Q: A phenylalanine on a target helix, flanked by leucines and an isoleucine, lies at the heart of this site. The target is cystathionine beta-lyase from Vibrio, possibly just one domain: MGRNWIFAEQKGREMRLDAEANAFKDSAPVAVTPPFFSHDATLQSYFNKGWKSVSLCEIRLHIGLTHIDEEQDLLSKIRRFRECLSQSLR

The starting minibinder is: GPSRAERLGLARQFFTEEGLREARRSAERMSEELRRRALRELAELIRELFELSDAEVASLVREARRSARNSVEAIVKLYELGRRQFAEMAASQ

Modelled complex:
């Protein structure tokens, strides 16, 4: 069972989203290279996989959800999420 | 199709406590026609996120309608059932 591998991948995804949100707030670029996570090369590889797997659509959703002060229309929100799922097929 | 990691990530962003409160407020402002559409589209999102069969999602919708006093509460209950699905998915491998 690769629970450590799943955790590392999930952390990669989470840190990518955090980095993109912070960069948006600061009007700064996000580094292309995944950051250091672990001295264990296998864990680092899974972390890098997670970091690289975050889509532009997911980034836009995350930024919108973290920086919107106004209430979101539920139907519009559902459609944006379904759009992100649909874009993964491409 | 989307990977498990992608689906889990999207579900985590969607099914928050704040999201539930916002969903209730939004549904309260909708016409009955829009509420029916929102319920259908929420069910489809849940099906897509959690890879449910048509029968499984239909069962969740029936549960939501059965336990609800009105159309707003049906939407809220379906949202809550989706949060339960997310918790189960996040707890598994």
């Amino acid at each position: 069972m690769g629970r450590n591998w799943i955790f590392a991948e999930q952390k990669g995804r989470e840190m990518r989203l955090d980095a993109e949100a912070n960069a948006f707030k600061d009007s700064a670029p996000v580094a292309v290279t995944p950051p250091f996570f672990s001295h264990d090369a296998t864990l680092q590889s899974y972390f890098n996989k997670g970091w690289k797997s975050v889509s532009l659509c997911e980034i836009r959703l995350h930024i919108g959800l973290t920086h919107i002060d106004e209430e979101q229309d539920l139907l519009s929100k559902i459609r944006r999420f379904r759009e992100c799922l649909s874009q993964s097929l491409r | 199709g989307p990977s498990r990691a992608e689906r889990l990530g999207l579900a985590r962003q969607f099914f928050t406590e704040e999201g539930l409160r916002e969903a209730r407020r939004s549904a309260e402002r909708m016409s009955e026609e829009l509420r029916r559409r929102a319920l259908r589209e929420l069910a489809e999102l849940i099906r897509e996120l959690f890879e449910l069969s048509d029968a499984e999602v239909a069962s969740l919708v029936r549960e939501a309608r059965r336990s609800a006093r009105n159309s707003v509460e049906a939407i809220v209950k379906l949202y809550e059932l989706g949060r339960r699905q997310f918790a189960e998915m996040a707890a598994s491998q």

How do they meet?

A: Binder helices 1 and 3 cover that phenylalanine, target F81, while helix 2 reaches target L74. All structures and binding outcomes here come from computation, not experiment. Each design alters the parent sequence, meaning the best so far.

Q: How would you characterise E6Y?

A: Predicted binding is impaired. In helix 1, binder E6 sits near the like charge of target E58. Tyrosine removes that clash and touches target S88, but binder L10 loses target E58 and binder Q13 loses target H62. The ring may crowd its neighbours.

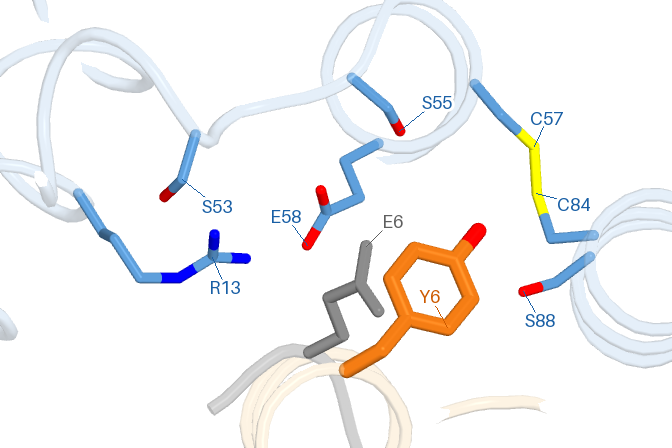
E6Y near target E58 and S88, with the old side chain gray, the new one orange and target residues blue. In every panel, a dashed line is a polar contact in that particular model; the text goes by what most predictions agree on, which may be fewer bonds.

Q: Suppose E6Q is introduced instead?

A: Binding likely improves, making this the parent sequence. Glutamine keeps glutamate's shape without the charge, rests against target R13 and hydrogen-bonds to the backbone of target S53. Trading repulsion for that bond plausibly explains the gain.

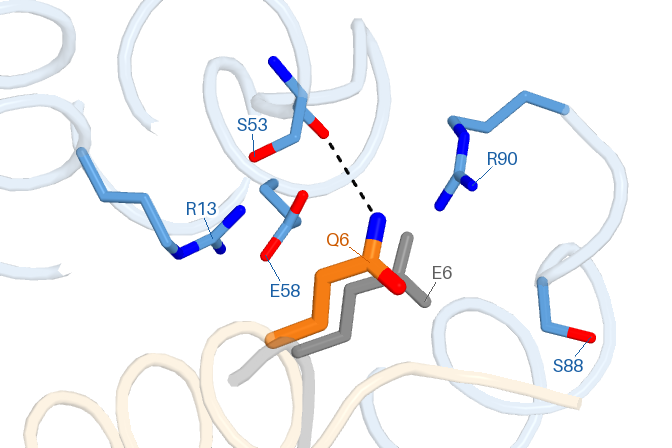
E6Q with target R13, S53 and E58.

Q: Keep or cut L8F+E22L+Q93L?

A: Cut; predicted binding is far worse. Binder position 8 only grazes target Q10 either way. Position 22 loses its salt bridge to target K77, the tail loses a hydrogen bond to target Q10, and binder Q6 releases target S53. No single swap can be blamed.

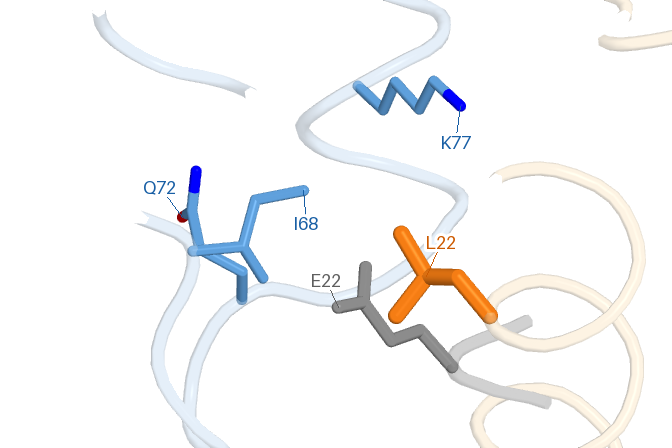
E22L with target Q72 and K77.

Q: What is the outcome of F14V?

A: Modelled binding is severely impaired. From helix 1, binder F14 spans target K77, I78 and F81. Valine reaches only F81, probably leaving a hollow in the interface.

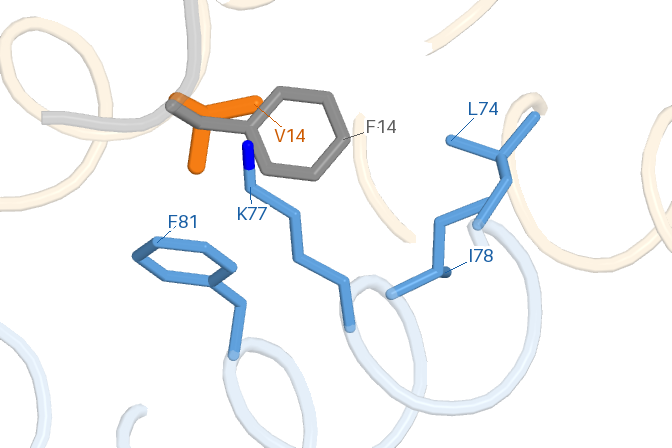
F14V with target K77, I78 and F81.

Q: What would happen with L45K?

A: Binding would probably weaken sharply. Binder L45, in helix 3, nestles against target I78, F81 and R82. Lysine retains only F81, hydrogen-bonding to its backbone, which seems poor compensation for putting a charge on an oily patch.

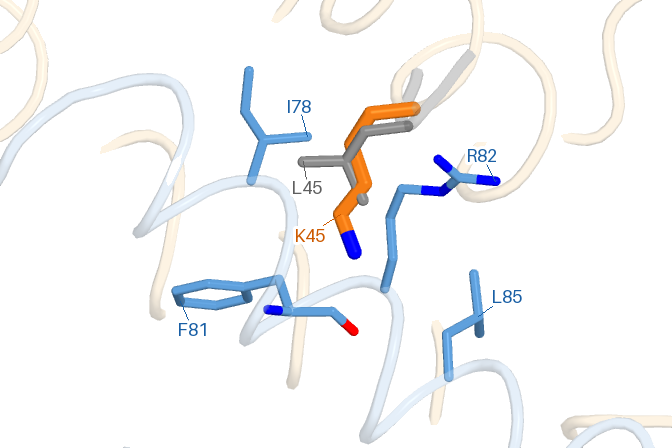
L45K with target I78, F81 and R82.

Q: Your call on F14R?

A: Cut; computed binding falls steeply. Arginine is long, yet like valine it keeps target F81 and loses K77 and I78. The position appears to need a broad nonpolar face.

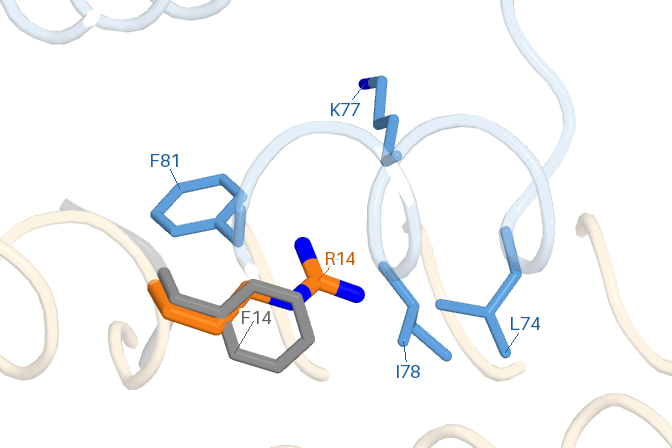
F14R with target K77, I78 and F81.

Q: Characterise Q6F.

A: Predicted binding is heavily impaired. Phenylalanine cannot make glutamine's side-chain hydrogen bond to target S53. The variant has no reliable modelled placement, so its contacts are unknown, though tyrosine's result also suggests rings fit badly here.

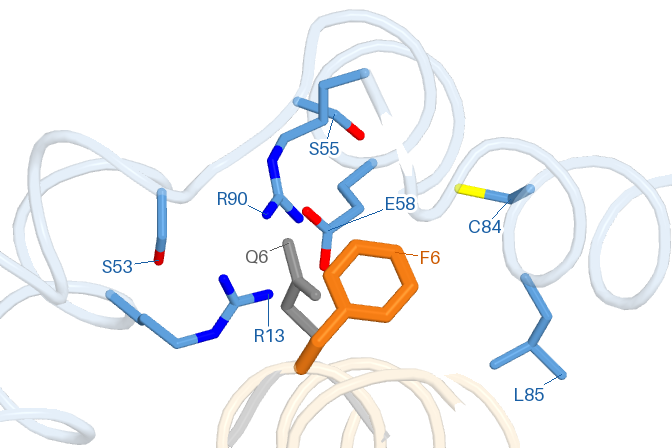
Q6F laid onto the earlier design's pose, near target R13, S53 and E58.

Q: Suppose the binder carries L42I?

A: Binding likely improves, and this becomes the parent sequence. Either side chain contacts target I78 from helix 3, but now binder M30 reaches target L74 and L75, and binder A38 reaches L75. Isoleucine's earlier branch may subtly reseat the helices.

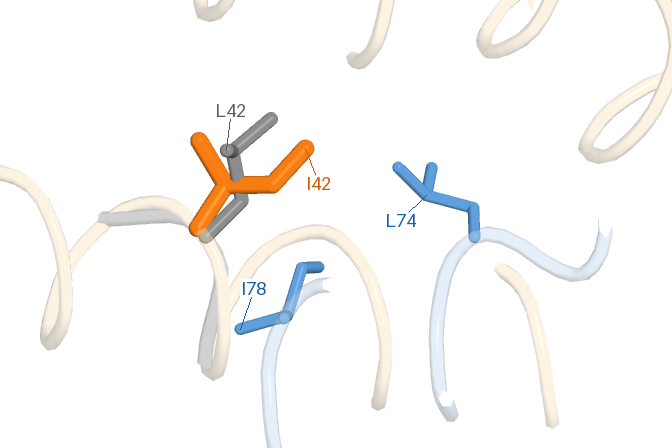
L42I with target L74 and I78.

Q: Keep or cut G1S+Q6E+S26E?

A: Cut; predicted binding worsens. Binder S1 only skims the target, and binder E26 adds target D73 while holding L74. Binder E6 gives up the bond to target S53 and again faces E58. That reverses an earlier gain, making it the likeliest culprit, though it is not isolated here.

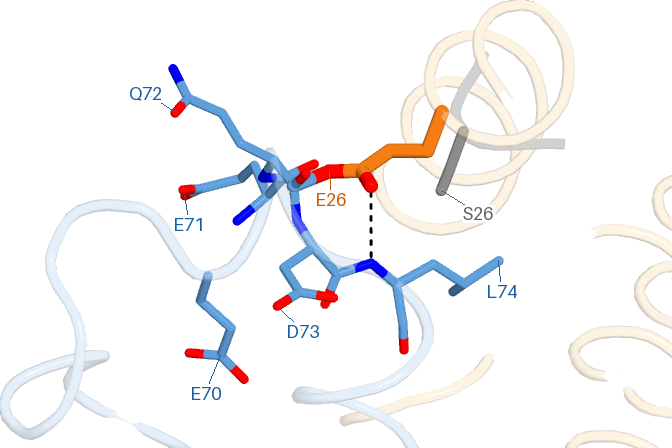
S26E with target D73 and L74.

Q: How does S92A fare?

A: Predicted binding is essentially unchanged, so the parent sequence stays. Neither residue, in binder helix 5, makes lasting contact with the target.

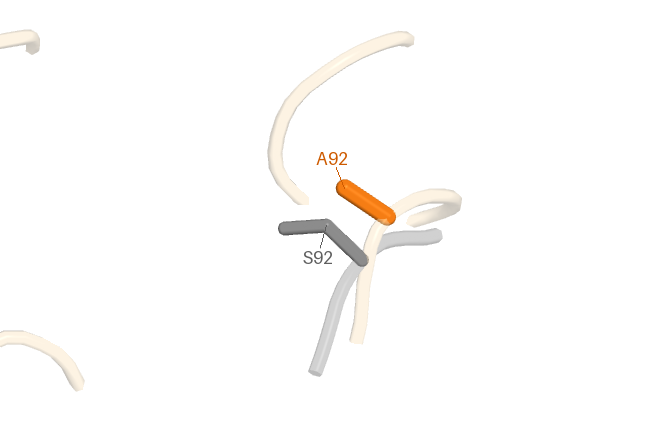
S92A, with no target residue near enough to draw.

Q: What would R37E do?

A: Probably little to binding, and it is not adopted. In helix 3, binder R37 sits near the like charge of target R79. Glutamate forms a salt bridge there and touches target L75. These contacts do not explain the flat result, though water may screen the charges.

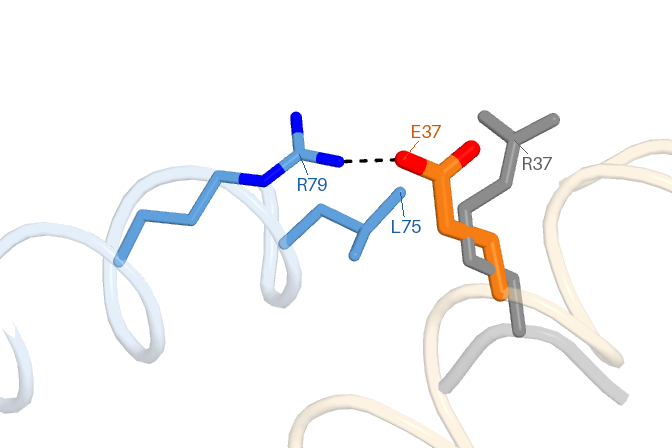
R37E with target L75 and R79.

Q: Your call on E22T?

A: Indifferent; modelled binding is flat, and the parent sequence stands. Binder helix 2 loses its salt bridge to target K77, and threonine merely brushes target Q72. That bridge appears dispensable.

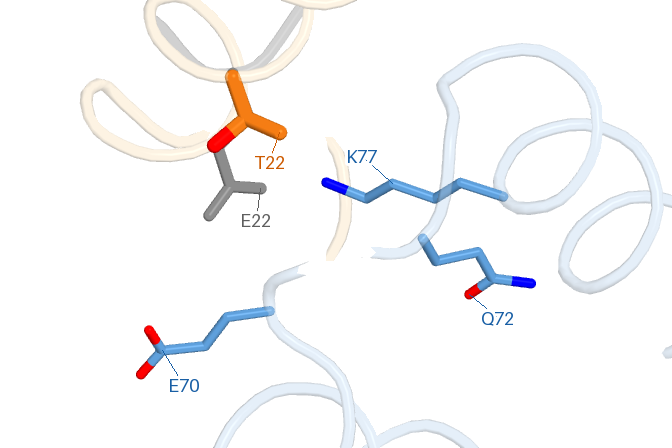
E22T with target Q72 and K77.

Q: Characterise G9A.

A: Predicted binding is greatly impaired. Both residues, in helix 1, hardly touch target R13. With alanine, however, binder A5 loses its backbone hydrogen bond to R13, and binder L10 loses target E58. Even a methyl group may prevent a close approach.

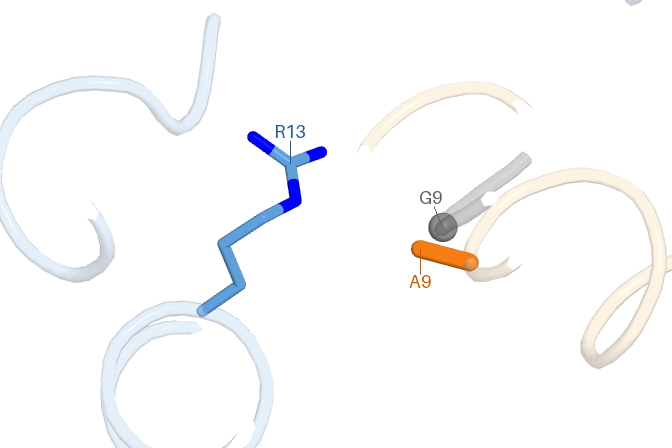
G9A beside target R13.

Q: Suppose L34M+E41D+E48D go in together?

A: Binding probably changes little, so they are left out. Along helix 3, binder M34 settles onto target L75, while binder D41 leaves L75 but still bridges target R82. Binder D48 trades its R82 bridge for target L85, and binder E44 picks up a bridge to R82. Gains and losses may cancel.

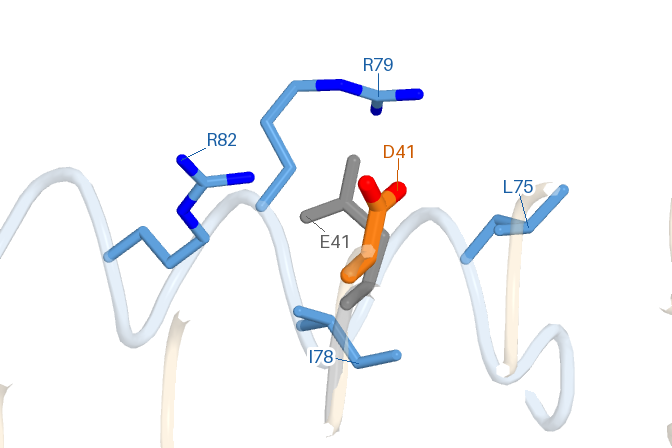
E41D with target L75, I78 and R82.

Q: Keep or cut L49D?

A: Cut; computed binding worsens. Binder L49, in helix 3, leans on target L85. Aspartate touches both L85 and F81, but its charge likely suits neither. Binder Q6 also loses its bond to target S53.

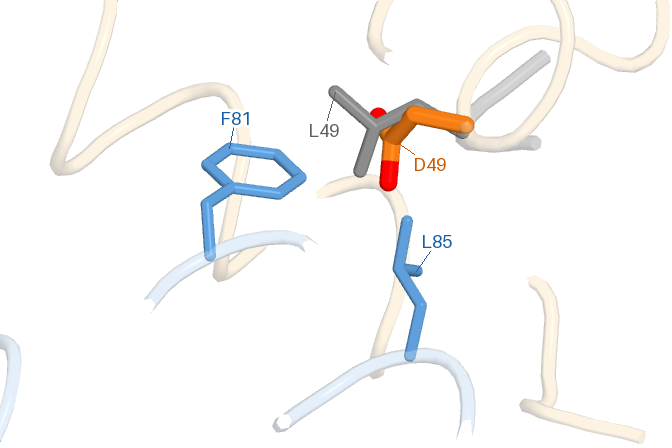
L49D with target F81 and L85.

Q: What is the outcome of A38T?

A: Predicted binding is about the same, and the parent sequence remains. This helix 3 position shifts from target L75 to L74, while binder M30 loses both. Those M30 contacts may therefore matter less than L42I suggested.

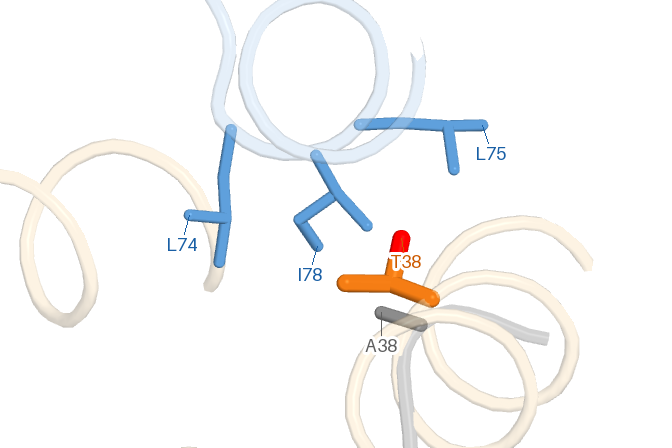
A38T with target L74 and L75.

Q: What would happen with Q13M+E22T+I42L?

A: Binding likely improves, giving a new parent sequence. In helix 1, binder M13 gives up glutamine's hydrogen bond to the target H62 backbone, keeps touching H62 and F81, and adds target L17 and E58. Binder T22 drops the bridge to target K77, and binder L42 still meets target I78. Since E22T alone is flat and I42L undoes a gain, methionine's wider nonpolar reach is the plausible cause, although no design isolates it.

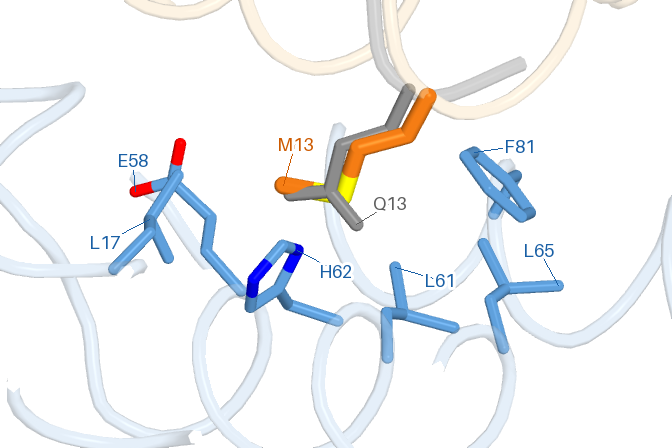
Q13M with target L17, E58, H62 and F81.

Q: Which design is best overall?

A: That last one, predicted to bind far better than the start, with a confidently modelled interface. It differs from the start by E6Q+Q13M+E22T: GPSRAQRLGLARMFFTEEGLRTARRSAERMSEELRRRALRELAELIRELFELSDAEVASLVREARRSARNSVEAIVKLYELGRRQFAEMAASQ

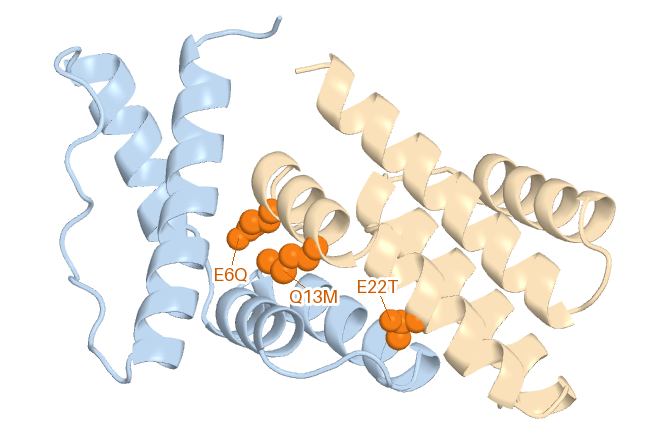
The final complex, target pale blue and binder pale orange, with side chains that differ from the start as orange spheres.

Q: What does this target want from a binder?

A: The predictions favor nonpolar cover over target I78, F81 and L85: phenylalanine at binder position 14, leucines at 45 and 49, and probably methionine at 13. Binder L10 also lies on this patch but is never varied. At binder 42, isoleucine beats leucine in direct comparison, though it is untested alongside M13.

Near target S53 and E58, they favor neutral, polar glutamine at binder 6, and beside target R13, glycine at binder 9. The salt bridges available to binder 22 and 37 appear to add little. The changes to avoid are charges at binder 14, 45 or 49, a small side chain at 14, a ring or acid at 6, and added bulk at 9.